Engineer: A glutamate flanked by two aspartates marks the site on this target, a CoA pyrophosphatase from Crocinitomicaceae.

The target sequence is MKLTIHEIRETLKLGLPGEEAHIPMSPTGRGRSSEAKRNAKNFKESAVALVLYESENKLNGILTERSPYKGLHSGEICLPGGKMETFDEDLKATALRECVEETGLKYEGFDFMGELTPVFIPVSNFSIQPFVFHYKSQPLFYPDTREVAEIFSFPIAQLLEKDVIKKTKIELSGRRFLDDIPYFDINNKVVWGATALILHEFKQLIGSPR

The starting antibody Fv is VH: EVQLQESGPSLVKPSQTLSLTCSVTGDSITKRNWSWIRKFPGNKLEYMGYIDKDGKAYYHPSLKSRISITRDTSKNQYYLQLNSVTTEDTATYYCARLAKGYWGQGTSVTVSS VL: DIVLTQSPATLSVTPGDSVSLSCRASQSVGWFLHWYQQKSHESPRLLIKYANERLSGIPSRFSGSGSGTDFTLSINSVETEDFGMYFCQQSFGRLRTFGGGTKLEIK

How do they meet?

Analyst: Every structure and outcome here is a prediction, and nothing is measured. HC and LC mark the binder's heavy and light chains, each numbered sequentially; unmarked residues are the target's. Both chains meet the loop carrying that glutamate, Glu89, while the LC also covers a patch around Leu96, Tyr107 and Phe110.

Engineer: What does the first round, LC F92Y/R96E in CDR-L3, do?

Analyst: Computed binding goes down sharply. LC Phe92 lay against Tyr107, while LC Arg96 paired with Glu89 and hydrogen-bonded to the Phe87 backbone. The variant has no reliable placement. Charge repulsion from Glu89 is plausible, though neither mutation is isolated.

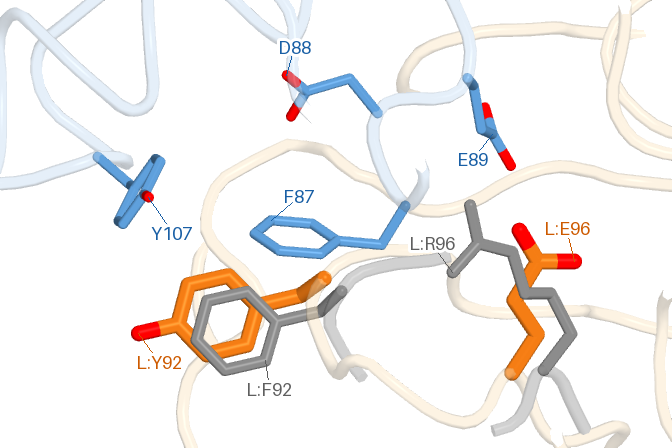
LC F92Y/R96E near Phe87, Glu89 and Tyr107, with old side chains gray, new ones orange and target residues blue. These views use one predicted model apiece and draw its polar contacts as dashes; the discussion ignores those that don't recur across predictions.

Engineer: What about HC A99L with LC R94P, in the two CDR3 loops?

Analyst: Predicted affinity is higher, and the pair enters the baseline. HC Leu99 touches Glu89 as alanine did, perhaps covering more of its carbon stem. LC Pro94 only grazes Phe87, where arginine packed, and LC Lys49 loses its salt bridge to Asp90. The contacts don't settle which mutation helps.

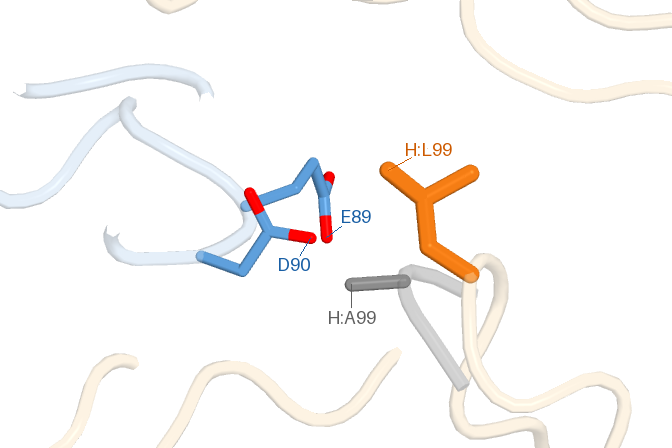
HC A99L beside Glu89 and Asp90.

Engineer: And HC Y58D, in CDR-H2?

Analyst: It is expected to be a much weaker binder. HC Tyr58 hydrogen-bonded to Thr86; with aspartate, no convincing complex forms. A short, negative side chain probably suits this acidic loop poorly.

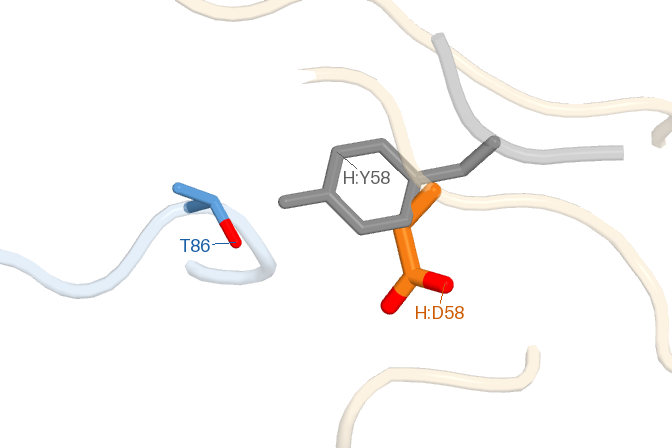
HC Y58D near Thr86.

Engineer: How does HC Y58A/LC R96K fare?

Analyst: Computed binding goes down. LC Lys96 keeps arginine's contacts with Phe87 and Glu89, whereas HC Ala58 loses the bond to Thr86. That points toward the alanine without clearing the lysine.

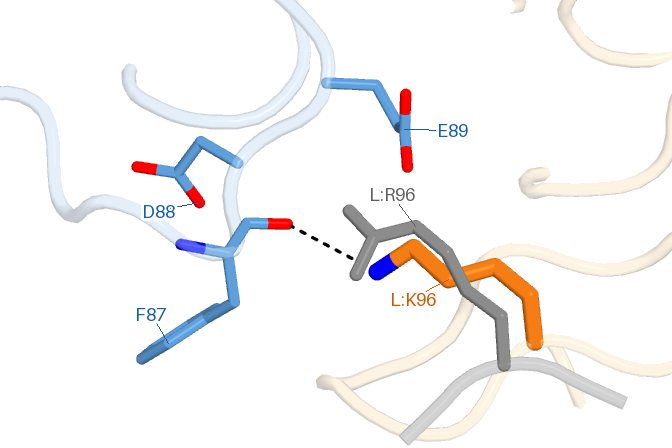
LC R96K beside Phe87, Asp88 and Glu89.

Engineer: Then HC Y58S alone?

Analyst: Predicted affinity is lower. Serine retains a hydroxyl but makes no lasting target contact, presumably because it cannot reach Thr86. The baseline keeps tyrosine.

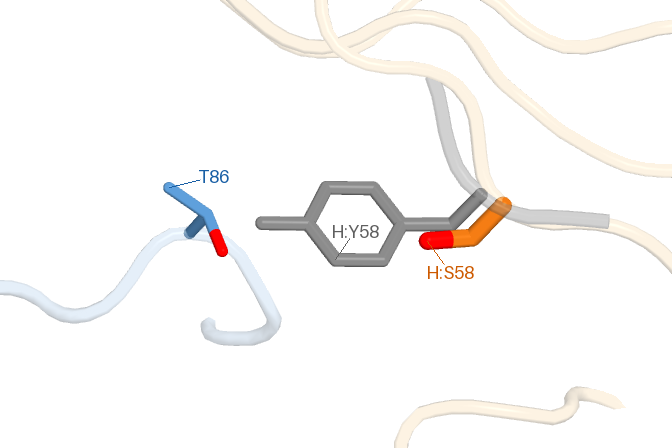
HC Y58S near Thr86.

Engineer: What comes of HC L99W?

Analyst: Computed binding goes down steeply. Leucine rested on Glu89, but tryptophan leaves the complex without a dependable arrangement. Its rigid double ring may be too large here.

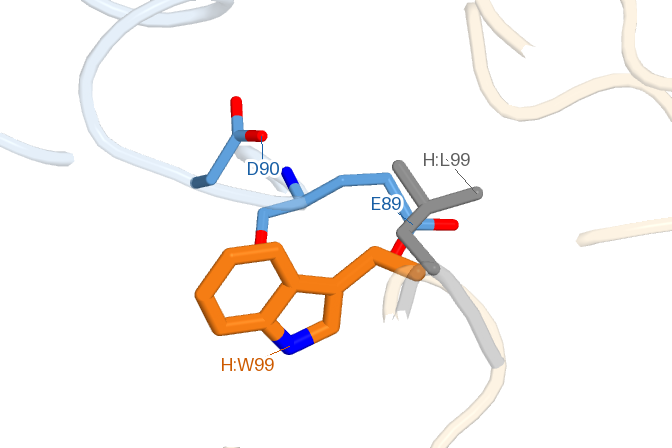
HC L99W beside Glu89 and Asp90.

Engineer: And LC Y50P, in CDR-L2?

Analyst: That is expected to be a far weaker binder. LC Tyr50 hydrogen-bonded to Asp90 and lay against Asp90, Lys92 and Ala93. Proline offers neither hydroxyl nor broad aromatic face and may distort the loop; the variant's position is uncertain.

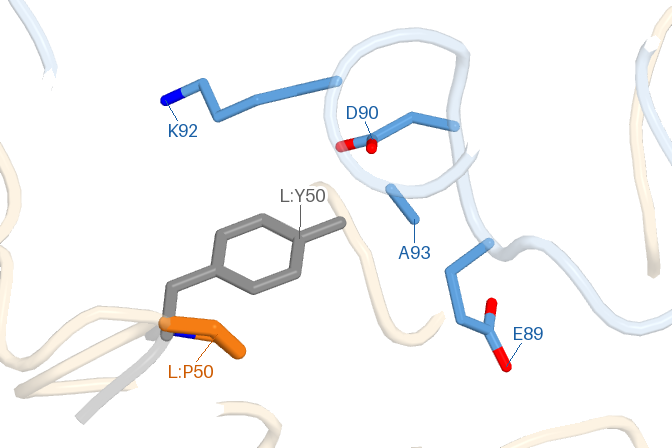
LC Y50P laid onto the earlier design's pose, near Asp90, Lys92 and Ala93.

Engineer: What does LC S91T do in CDR-L3?

Analyst: Predicted affinity is higher, so it joins the baseline. Serine only brushed Glu89; threonine packs against it, and HC Leu98 now does too. The added methyl seems to tighten the fit around the glutamate.

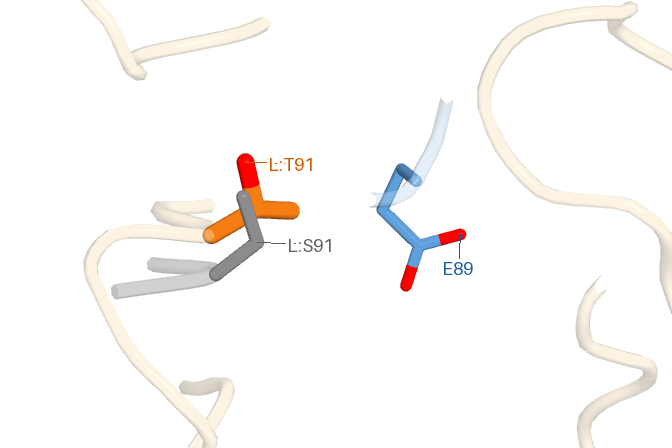
LC S91T beside Glu89.

Engineer: How about HC R32M/Y50L, in CDR-H1 and CDR-H2?

Analyst: Computed binding is about level, and the baseline stands. Methionine gives up HC Arg32's salt bridge to Glu45 and its contact with Met84. HC Leu50 settles against Phe87, which tyrosine hardly touched, as do HC Tyr58, LC Pro94 and LC Arg96. Losses and gains may cancel.

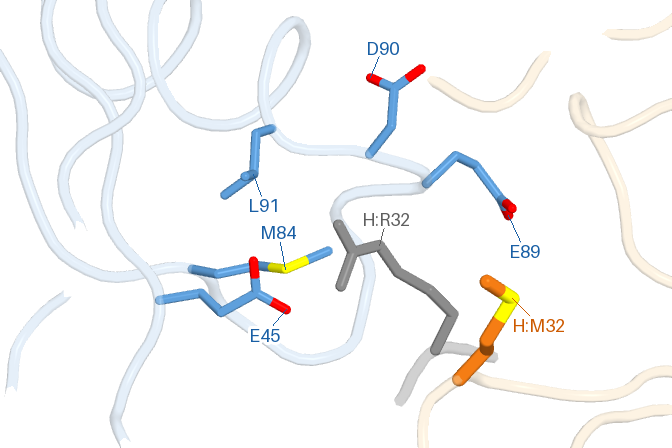
HC R32M near Glu45, Met84 and Leu91.

Engineer: And LC W31I, in CDR-L1?

Analyst: It is expected to be a much stronger binder and becomes the baseline. Tryptophan touched Phe110 and hydrogen-bonded to the Tyr107 and Phe110 backbones. Isoleucine drops those bonds but nestles against both Leu96 and Phe110. LC Tyr50 gains Leu96 and HC Lys53 gains Met84 and Thr86, while HC Tyr58 loses its Thr86 bond. A compact hydrophobic side chain apparently lets the whole binder seat better.

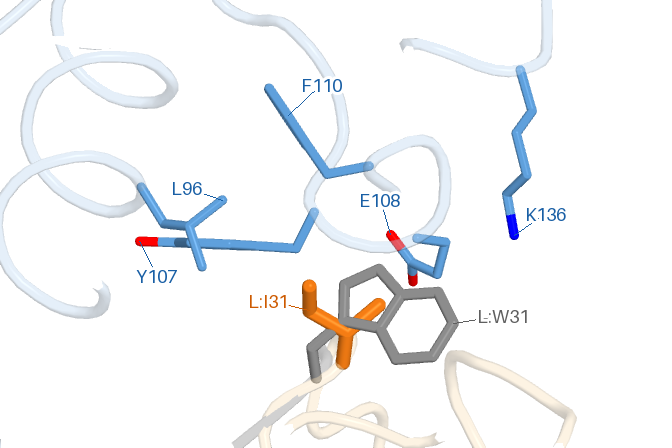
LC W31I near Leu96, Tyr107 and Phe110.

Engineer: What happens with LC I31Y?

Analyst: Predicted affinity is far lower. Tyrosine keeps Phe110, but both it and LC Tyr50 miss Leu96, and HC Lys53 leaves Thr86. HC Tyr58's bond returns without compensating. As with tryptophan, an aromatic ring seems to hinder close seating.

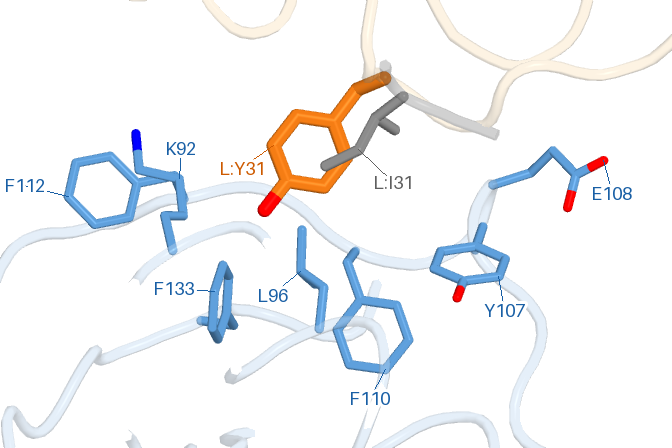
LC I31Y near Leu96, Tyr107 and Phe110.

Engineer: And HC Y58P?

Analyst: Computed binding barely moves, and tyrosine stays. In this baseline it only skims Thr86, so proline's lack of steady contact probably costs little. The earlier replacements removed a hydrogen bond that is now already absent.

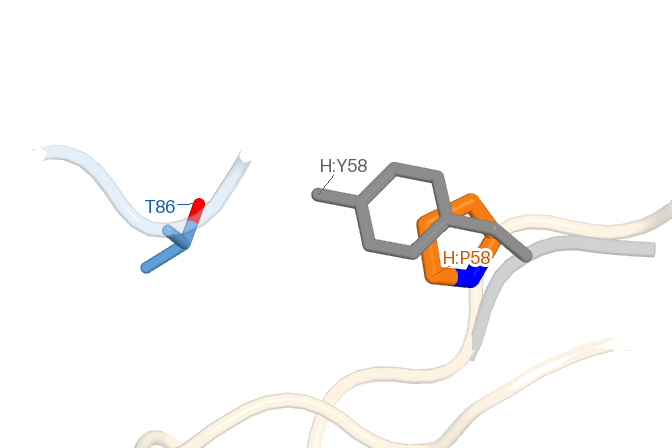
HC Y58P near Thr86.

Engineer: What of HC D54Q, in CDR-H2, with LC R96Y?

Analyst: Predicted affinity is about the same, so neither is kept. HC position 54 remains marginal to Thr86. LC Tyr96 swaps the Glu89 salt bridge for a hydrogen bond and loses the Phe87 backbone bond. HC Lys53 and LC Thr91 lose packing, while LC Asn52 bonds to the Phe112 backbone and LC Ser67 to Lys136. The positive charge looks replaceable, at least in this combination.

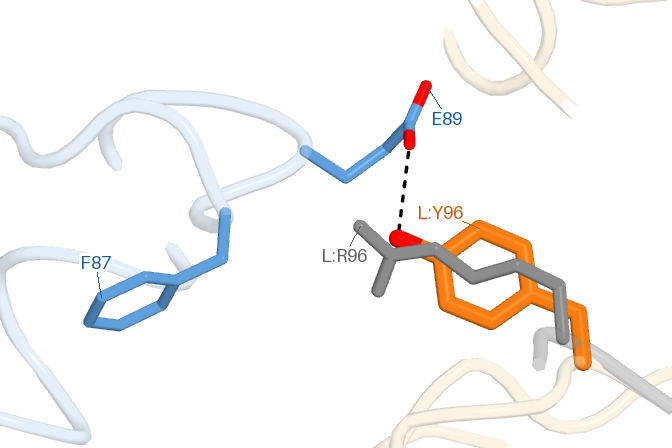
LC R96Y beside Phe87 and Glu89.

Engineer: And HC D54S/LC I31V?

Analyst: It is expected to bind about as well, leaving the baseline alone. HC Ser54 sheds a faint Thr86 contact, and LC Val31 only lightly touches Leu96, Tyr107 and Phe110. That suggests avoiding bulk matters more here than isoleucine's exact packing.

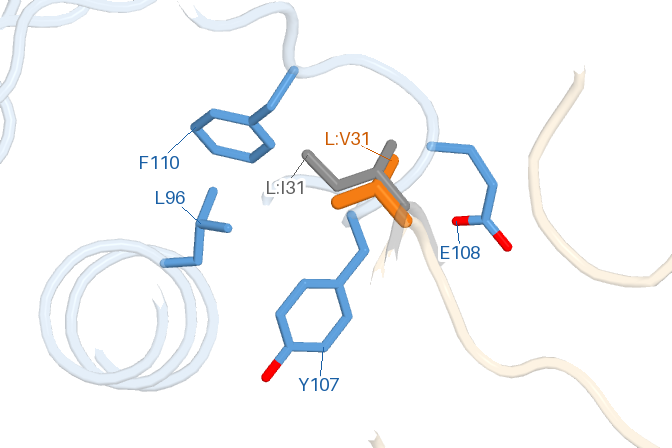
LC I31V near Leu96, Tyr107 and Phe110.

Engineer: How does LC G30W, in CDR-L1, turn out?

Analyst: Computed binding goes down. Tryptophan presses on Tyr107 and Glu108, which glycine scarcely met, but LC Ser28 loses its Glu108 hydrogen bond and LC Ile31 moves from Phe110 to Tyr107. The ring may push its neighbours out of place.

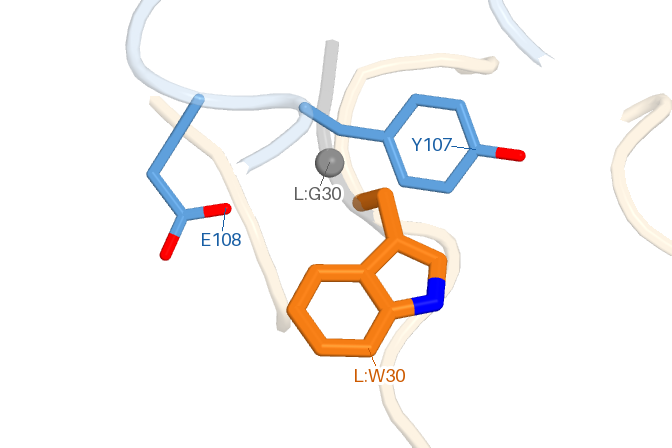
LC G30W beside Tyr107 and Glu108.

Engineer: What about HC L99F/LC R96I?

Analyst: Predicted affinity is much lower, with no trustworthy pose. Both original residues contacted Glu89. Phenylalanine may crowd it, and isoleucine can offer neither charge nor a side-chain hydrogen bond, but their effects can't be separated.

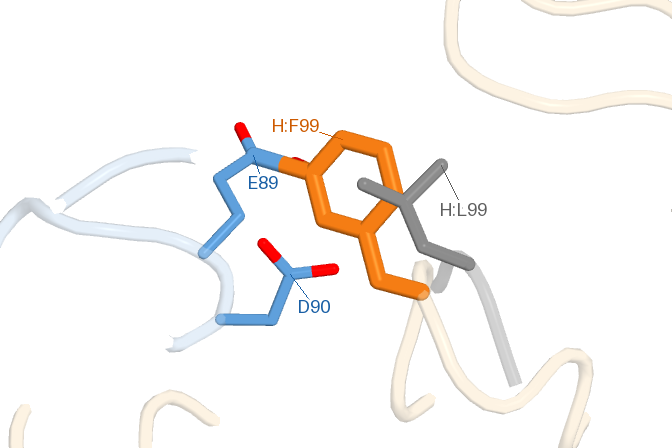
HC L99F beside Glu89 and Asp90.

Engineer: And HC D54H?

Analyst: Computed binding is essentially unchanged, and aspartate stays. Histidine likewise just grazes Thr86, though HC Lys53 slips off Met84. This position appears peripheral.

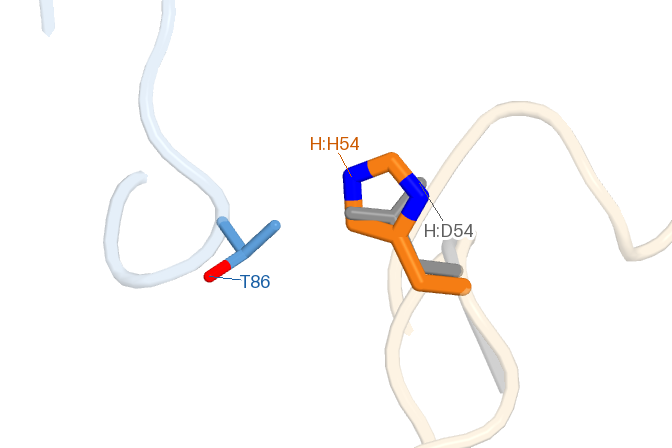
HC D54H near Thr86.

Engineer: Which design comes out best overall?

Analyst: The one carrying HC A99L and LC W31I/S91T/R94P. It is expected to be a far stronger binder than the start, with a confidently modelled interface.

Its sequence is VH: EVQLQESGPSLVKPSQTLSLTCSVTGDSITKRNWSWIRKFPGNKLEYMGYIDKDGKAYYHPSLKSRISITRDTSKNQYYLQLNSVTTEDTATYYCARLLKGYWGQGTSVTVSS VL: DIVLTQSPATLSVTPGDSVSLSCRASQSVGIFLHWYQQKSHESPRLLIKYANERLSGIPSRFSGSGSGTDFTLSINSVETEDFGMYFCQQTFGPLRTFGGGTKLEIK

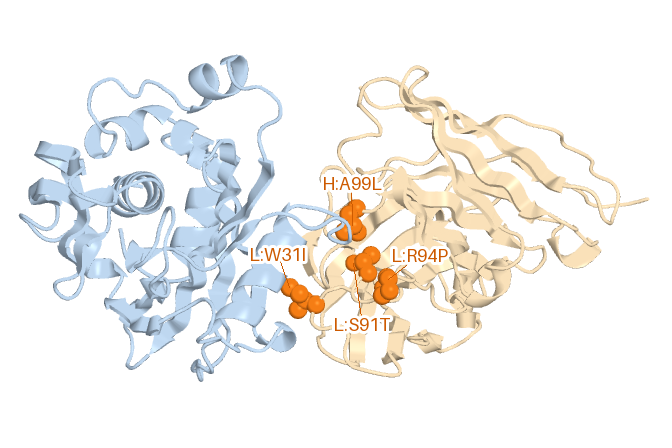
The whole final complex, target pale blue and binder pale orange, with side chains that differ from the start as orange spheres.

Engineer: So what does this target want from a binder?

Analyst: The predictions favor a snug surround for Glu89: leucines at HC 98 and 99, threonine at LC 91, and a polar partner at LC 96, either arginine or possibly tyrosine. At Leu96 and Phe110 they favor a compact, branched hydrophobic residue at LC 31, and along Asp90 and Lys92, tyrosine at LC 50. LC Phe32 and LC Phe92 cover Tyr107 in the best design, though neither is varied alone.

They disfavor aromatic bulk at LC 30, LC 31 and HC 99, proline at LC 50, and probably new negative charges facing the acidic loop. HC 54 is tolerant, and HC Tyr58 seems worth keeping when it bonds to Thr86.